# A three-helix minibinder on DUF7680: edits and their predicted effects

Target, the DUF7680 domain-containing protein from Bacteria: MATIKTQAAGVTLPTIEPSYEVRARRLPANELQVEIWQLPSPASPHIHLPQRVAGLAGRNLEINQVRILKKLKDAGIRLEVMPIDGMRAPIREDAALRLALLFRVLAPMRSRTAMVGVVDGIEAMARQEAAYWLGMAVHRKNPRRVLTALRILLTAPAR

Starting binder: MTELQEEILPRVIELVNMAEEKVEEVRAGSDRAVNRDIASRTLIVALELKFLTREEGFDEIESIPVVGDTKNRIDEIILQTQELLAQ

Modelled complex:
Amino acid sequence: MATIKTQAAGVTLPTIEPSYEVRARRLPANELQVEIWQLPSPASPHIHLPQRVAGLAGRNLEINQVRILKKLKDAGIRLEVMPIDGMRAPIREDAALRLALLFRVLAPMRSRTAMVGVVDGIEAMARQEAAYWLGMAVHRKNPRRVLTALRILLTAPAR
Amino acid sequence: MTELQEEILPRVIELVNMAEEKVEEVRAGSDRAVNRDIASRTLIVALELKFLTREEGFDEIESIPVVGDTKNRIDEIILQTQELLAQ
């Protein structure tokens, strides 16, 4: 569910967020795999076991690897120092959902140039709010929220 | 059609109409950065509409003309936006 903040009489309570984790490993033939997982947390009472939200591997990851590694590094995750057994690292909800959207969109694509264009588009500042809401709606499989988020994304002004 | 399908189909169609307009805006536009911004957002919308319609069972009722036509239009937008981004 959404992050909840409660304020009363000037007191600010801690923000409760769903818990997310990046899981990365090298597959046979030195192929990198990166996944976004959601973990149980008080903010997500319907999640009883870790769930894979999205992932990318193989060709489509390799084509976009420099930019994806930079996004991970900006979120505090350094895959270049990954142990042999792989790694698991916590990631904030907003970064998790943006990466999950990116992975979900890139995974079925075949055109290298189109993939670069999509990454450029997702990075545009004017779309960050819409991308966050779309990621949340897709993750929760709520078709009404997905449609609302898609309308916002489509109609946002170009900048 | 289920009650949910009847509720959301008009909203899917509205987004498809708008996405087709965005494709034409990109074709007519001259600013490369603006064009790539619009095309990438439009491609994301079309891909997510394809996922949503599949998840909501529209594949099973594609023989209904408006449903089949809408699915075809979504597929065409995906191809067109990928082509525009590849330029």

Every structure and outcome below is computed from predicted complexes and judged at the binding interface; none is measured.

## The P143 and R144 edge

Problem: Is L4K, on the binder's helix 1, likely to make the binder stickier toward the target?

Solution: No, L4K is predicted to leave stickiness about unchanged, and the running best stays as it was. L4 only grazes the target's P143 and R144. K4 rests against P143, and the binder's I8 also reaches P143. The position probably sits too near the rim for its side chain to matter much.

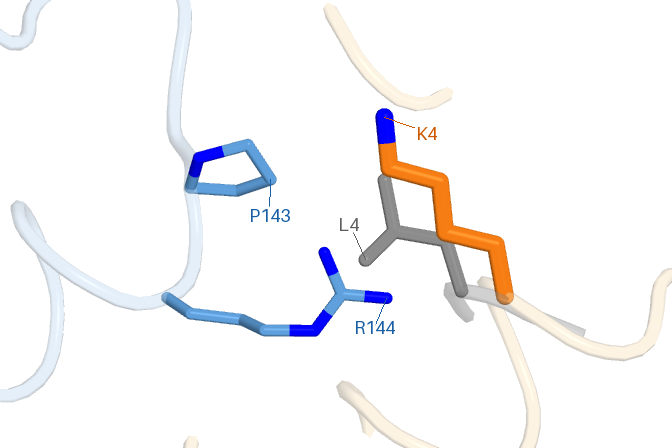
L4K near the target's P143 and R144, with the old side chain in gray, the new one in orange and the target's residues in blue. These views use one predicted model apiece and draw its polar contacts as dashes; the text goes by what most predictions agree on, which may be fewer bonds.

## Helix 2 against V105 and R104

Problem: True or false: relative to the running best, E14P on helix 1 together with I44V, L47V and F51H on helix 2 would favor binding to the target.

Solution: True, by prediction; all four edits carry forward into a new running best. E14 gives up a salt bridge with the target's R151, and P14 has no steady contact. V44 still touches V105 and trades I122 and L153 for M125. V47 touches V105 only lightly, while H51 stays against R104, as F51 did. Elsewhere, the binder's Q82 gains a hydrogen bond to the backbone of R110. The smaller side chains may let helix 2 settle better, but the four edits came together, so none earns the credit alone.

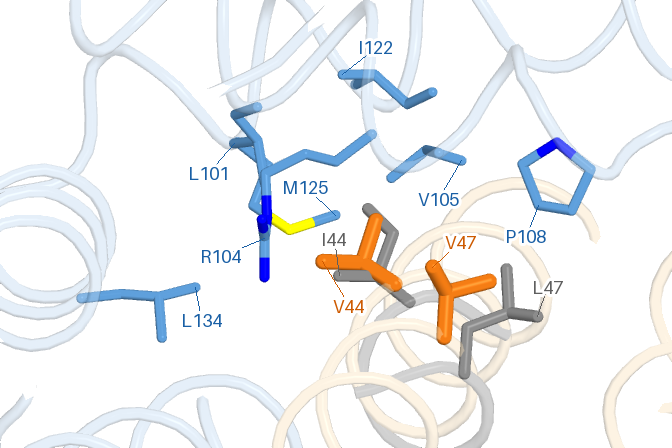
I44V and L47V beside the target's V105, M125, I122 and R104.

## The G117 backbone

Problem: Will the target be bound less tightly after R36I on helix 2?

Solution: Yes, far less tightly, according to the prediction, so R36 stays. Its side chain hydrogen-bonds to the backbone of the target's G117. With I36, the model no longer settles on a trustworthy placement of the binder. Isoleucine's side chain cannot form hydrogen bonds, so losing that anchor is the likely reason.

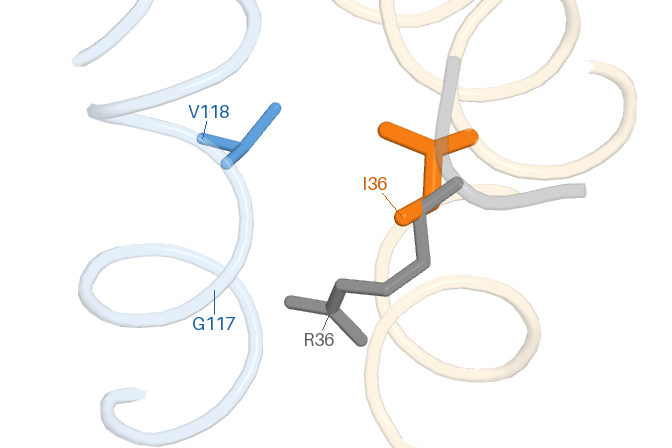
R36I near the target's G117 and V118, with the variant laid onto the earlier design's pose.

## The R104 salt bridge and its surroundings

Problem: Is the set L4V and I8T on helix 1, E48K on helix 2 and Q82M on helix 3 likely to make the binder stickier toward the target?

Solution: No, likely much less sticky, and the running best is kept. E48 forms a salt bridge with the target's R104 and touches L150; I8 lies on P143 and L147; Q82 touches M109 and hydrogen-bonds to R110's backbone. None of this survives in a reliable predicted pose. K48 would bring positive charge toward positive R104, a plausible cause, though the other edits could share the blame.

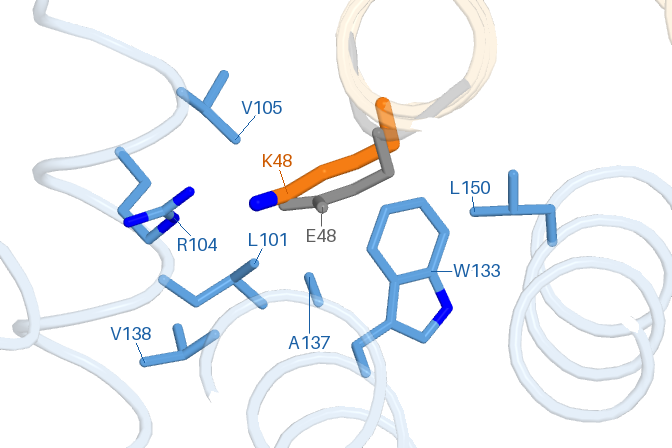
E48K near the target's R104, L101 and L150.

Problem: True or false: relative to the running best, the helix 2 edits V47L, E48N, H51F and E56M would favor binding to the target.

Solution: False; they are predicted to disfavor it strongly, and none is kept. L47 and F51 restore the starting residues. E48 loses the negative charge that pairs with the target's R104, and E56 is replaced where it touches P143. The predicted placement is no longer dependable. Losing the charge at 48 is one candidate cause, but this set cannot separate it from the rest.

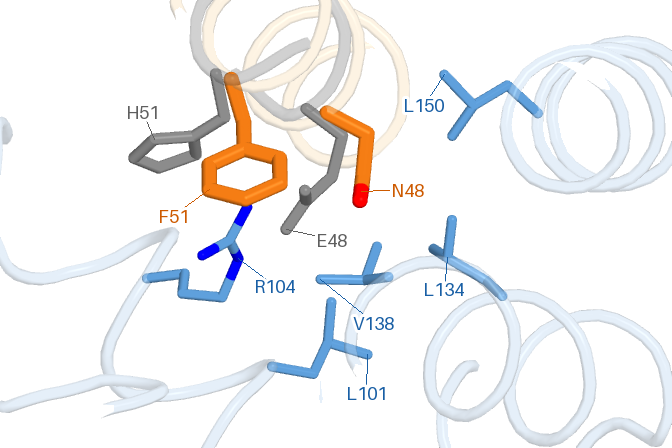
E48N and H51F near the target's R104, L101 and L150, with the variant laid onto the earlier design's pose.

Problem: Will the target be bound less tightly after E48Y on helix 2?

Solution: Yes, less tightly, in the model's estimate, so E48 remains. Y48 touches more of the target than E48 does: L101, L134 and V138 as well as R104 and L150. But the salt bridge with R104 is gone, and the binder's R11 and Q82 lose their hydrogen bonds to T148 and to R110's backbone. The added greasy contact apparently does not repay the lost charge pairing.

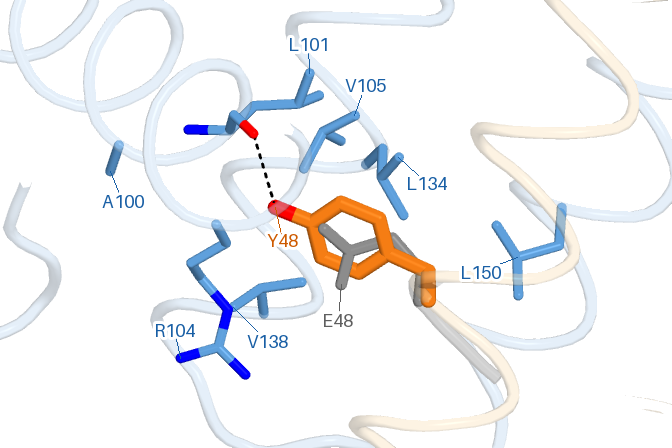
E48Y among the target's L101, R104, L134, V138 and L150.

Problem: Is the set R11N and N17D on helix 1 with V47L and H51S on helix 2 likely to make the binder stickier toward the target?

Solution: No, likely less sticky, and the running best holds. R11 lies on the target's L147 and hydrogen-bonds to T148 and to R144's backbone; N11 merely brushes L147. S51 loses H51's contact with R104, L47 gains a firmer one with V105, and position 17 has no steady contact either way. Asparagine is shorter than arginine, which may explain the losses at 11, but the overall drop belongs to the set.

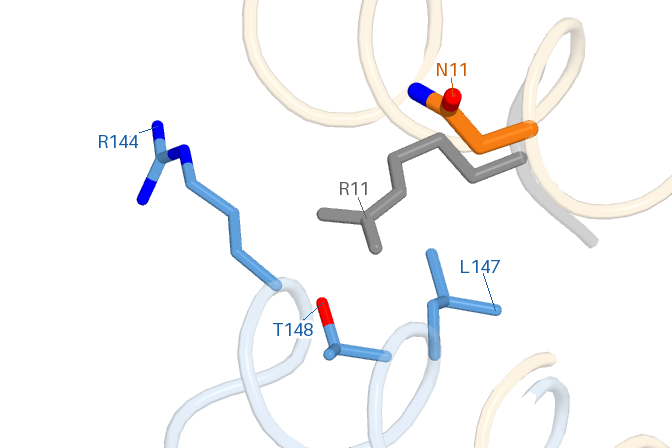
R11N near the target's R144, L147 and T148.

## The L154 side of helix 1

Problem: True or false: relative to the running best, A19Y on helix 1 would favor binding to the target.

Solution: False; it is predicted to disfavor binding strongly, and A19 stays. A19 is small and lightly touches the target's L154. With Y19, the model finds no placement it can trust. A bulky ring probably does not fit where so little space is taken up now.

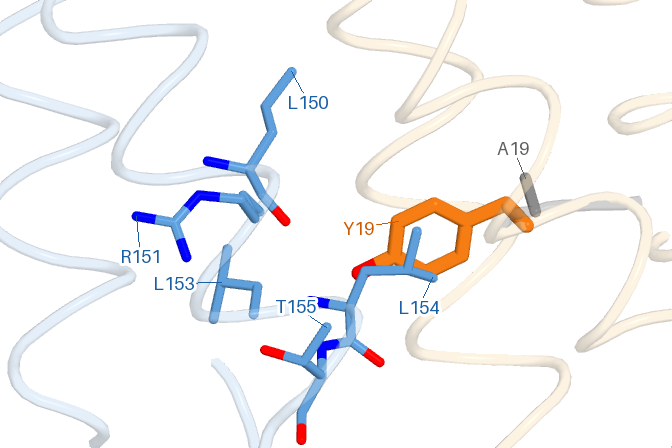
A19Y near the target's L154, R151 and L150, with the variant laid onto the earlier design's pose.

## The V105, M109 and A114 patch

Problem: Will the target be bound less tightly after E7D and A19N on helix 1, L43A on helix 2 and Q82L on helix 3?

Solution: Yes, far less tightly, by prediction, and all four edits are dropped. E7 pairs with the target's R144, L43 covers V105 and M109, and Q82 touches M109 and hydrogen-bonds to R110's backbone. The modelled pose becomes unreliable. A43 offers much less greasy surface than leucine, which may contribute, but no single edit can be blamed.

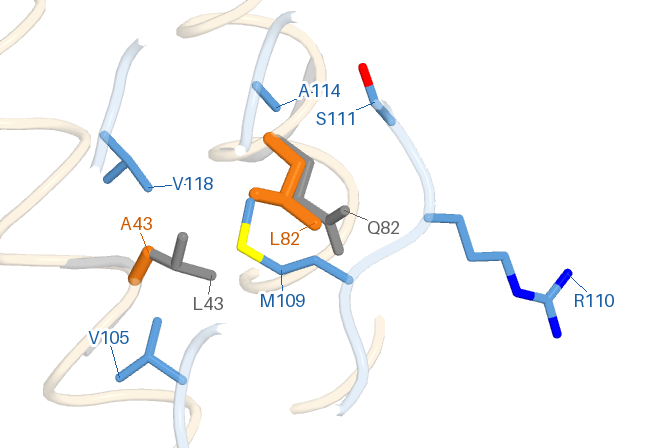
Q82L and L43A near the target's V105, M109, R110 and A114, with the variant laid onto the earlier design's pose.

Problem: Is A86E, on helix 3, likely to make the binder stickier toward the target?

Solution: No, likely about unchanged, so A86 stays. Both residues touch the target's T113, and E86 adds a hydrogen bond to S111. Meanwhile the binder's L43 loses its contact with V105, which may offset the gain.

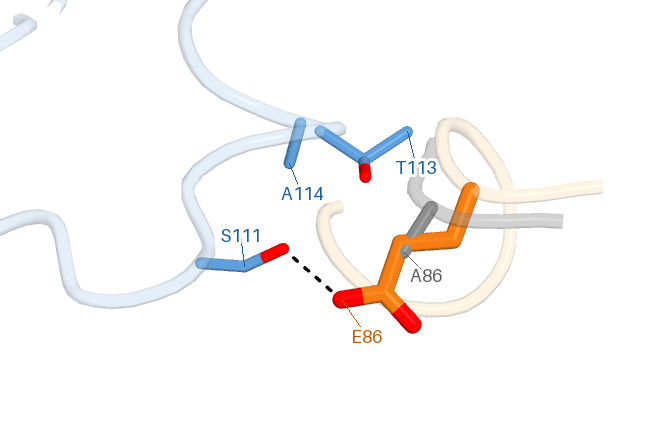
A86E near the target's S111, T113 and A114.

Problem: True or false: relative to the running best, L85F on helix 3 would favor binding to the target.

Solution: True, as predicted, and F85 joins the running best. L85 touches the target's A114 and V118; F85 keeps both and adds G117. The larger aromatic ring likely covers more of this small-residue surface. Because the edit stands alone, the predicted gain is its own.

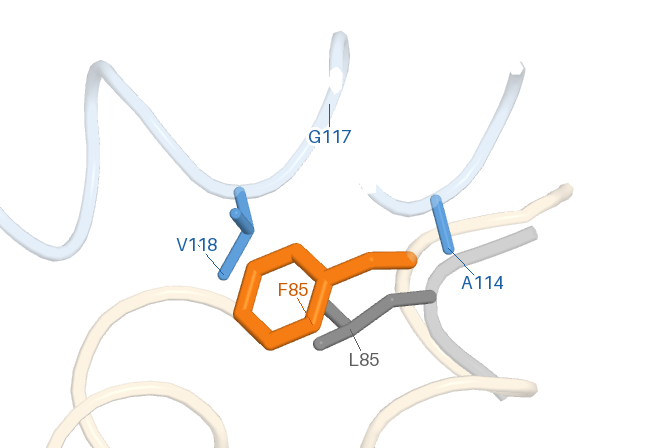
L85F against the target's A114, G117 and V118.

## Charge pairs with R104 and R144

Problem: Will the target be bound less tightly after E48D on helix 2?

Solution: Yes, less tightly, the prediction says, so E48 is kept. D48 still has the salt bridge with the target's R104 and still touches L134 and L150, so the listed contacts do not explain the drop. Aspartate is one carbon shorter, and may hold the same partners less comfortably.

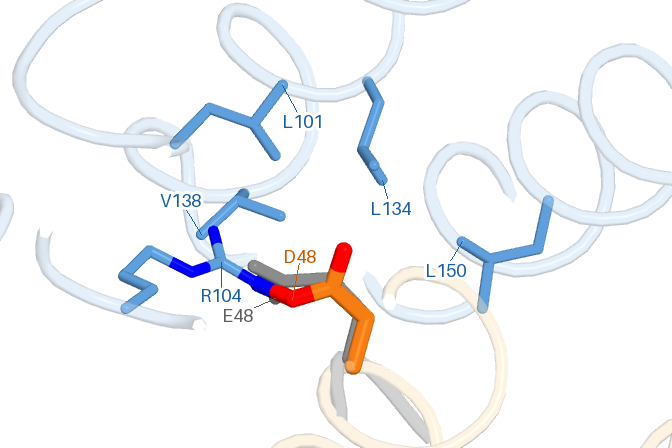
E48D near the target's R104, L134 and L150.

Problem: Is E7K, on helix 1, likely to make the binder stickier toward the target?

Solution: No, likely about unchanged, and E7 stays. E7 has a salt bridge with the target's R144, whereas K7 puts a like charge close to it. A reversal this stark with so little predicted effect suggests that the pair contributes little, perhaps because water offsets much of its value.

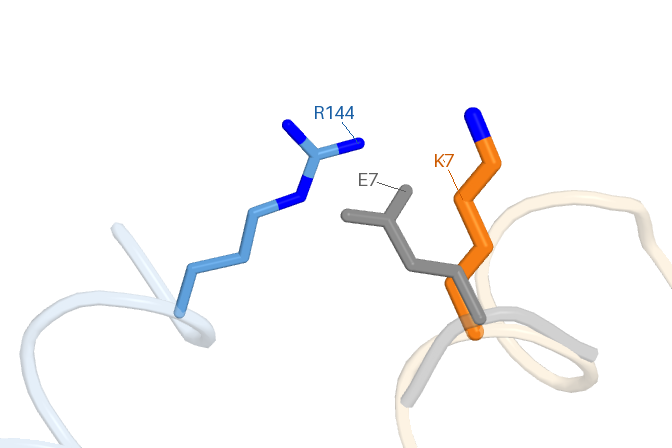
E7K near the target's R144.

## Edits spread across the helices

Problem: True or false: relative to the running best, L15I on helix 1, R36Q and H51E on helix 2 and Q82E on helix 3 would favor binding to the target.

Solution: False; together they are predicted to disfavor binding strongly, and the running best is unchanged. L15 lies on the target's L150 and R151, R36 holds G117's backbone, H51 touches R104 and Q82 touches M109. The model loses confidence in the whole pose. Position 36 is a suspect, since R36I alone did similar damage, but glutamine can still hydrogen-bond, so the cause stays open.

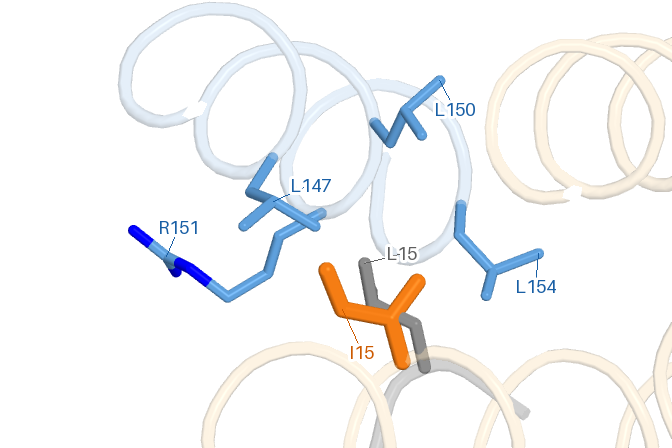
L15I near the target's L147, L150, R151 and L154, with the variant laid onto the earlier design's pose.

Problem: Will the target be bound less tightly after E48Y and L52F on helix 2 with Q82E and A86Q on helix 3?

Solution: Yes, far less tightly, by the model's reckoning, and none of the four is kept. Y48 touches the target's L101, R104, V105 and L150 and hydrogen-bonds to R104, but the salt bridge is lost. F52 keeps L52's contacts with P143, V146 and L147. E82 swaps M109 for A114, and the binder's H51 loses R104. E48Y alone was also predicted to be worse, so it probably contributes; the contacts do not show why the drop is larger here.

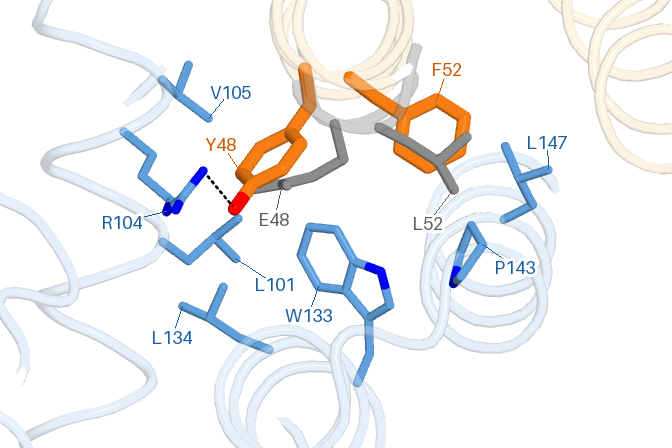
E48Y and L52F near the target's R104, L101, P143 and L147.

Problem: Is the set L4Y and E7D on helix 1 with R41N and E48W on helix 2 likely to make the binder stickier toward the target?

Solution: No, likely much less sticky, and the running best stands. R41 touches the target's M125 and A156 and hydrogen-bonds to the backbone of L153 and A156; E48 pairs with R104. No trustworthy pose remains. W48 cannot replace E48's negative charge, and N41 is much shorter than arginine; either could matter, but the set does not say which.

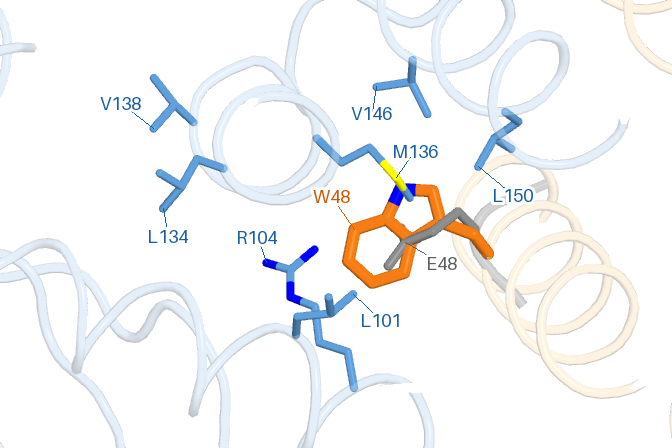
E48W near the target's R104, L101, L134 and L150.

Problem: True or false: relative to the running best, R11K and L15A on helix 1 with V45I and E56D on helix 2 would favor binding to the target.

Solution: False; the prediction is that they disfavor it strongly, so all four are set aside. K11 keeps the target's L147 but loses the hydrogen bond to T148. A15 gives up L150 and R151 for a faint touch on L154, and D56 barely reaches P143. I45 gains L153. The smaller A15 leaves less greasy contact, a likely part of the loss, though not a proven one.

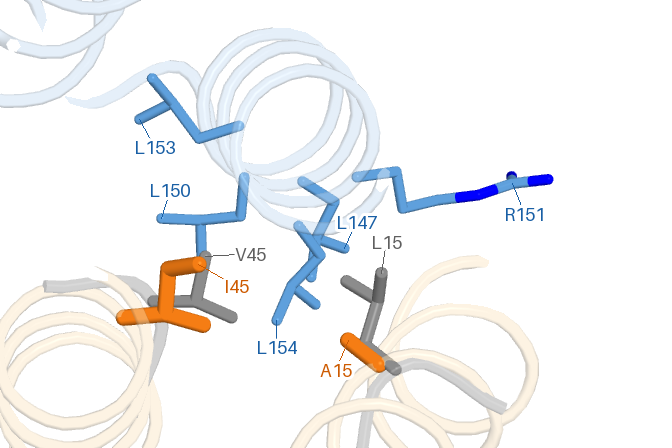
V45I and L15A near the target's L147, L150, R151, L153 and L154.

## The final design

The overall best is the starting binder with E14P, I44V, L47V, F51H and L85F. It is predicted to bind far better than the start, with a confidently modelled interface.

Final binder: MTELQEEILPRVIPLVNMAEEKVEEVRAGSDRAVNRDIASRTLVVAVELKHLTREEGFDEIESIPVVGDTKNRIDEIILQTQELFAQ

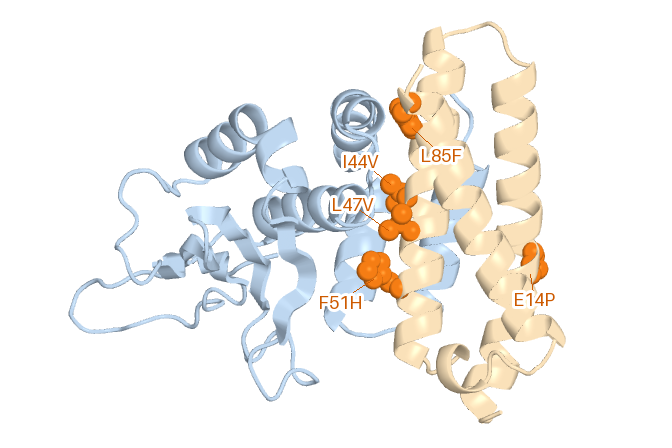
The whole final complex, with the target in pale blue, the binder in pale orange and the side chains that differ from the start as orange spheres.

## What this target wants from a binder

The predictions favor glutamate at binder position 48, facing the target's R104. Aspartate and tyrosine each did worse alone, and lysine, asparagine and tryptophan appeared only in losing sets. They also favor arginine at 36, which holds G117's backbone: isoleucine alone was very costly, and glutamine failed in company.

Position 85 favors a broad aromatic ring over A114, G117 and V118. Position 19 favors a small residue; tyrosine alone was very costly. On helix 2, valine at 44 and 47 and histidine at 51 arrived in a winning set with P14, so their separate worth is unknown.

Leucine at 15 and 43, and arginine at 11 and 41, make sensible contacts with the target's greasy and polar surfaces, but their replacements were tested only in sets. The same doubt covers glutamine at 82. Positions 4, 7 and 86 look tolerant: L4K, E7K and A86E each changed little alone.

What to avoid, then, is trading the charge at 48 for greasy bulk, removing the arginine at 36, or crowding position 19.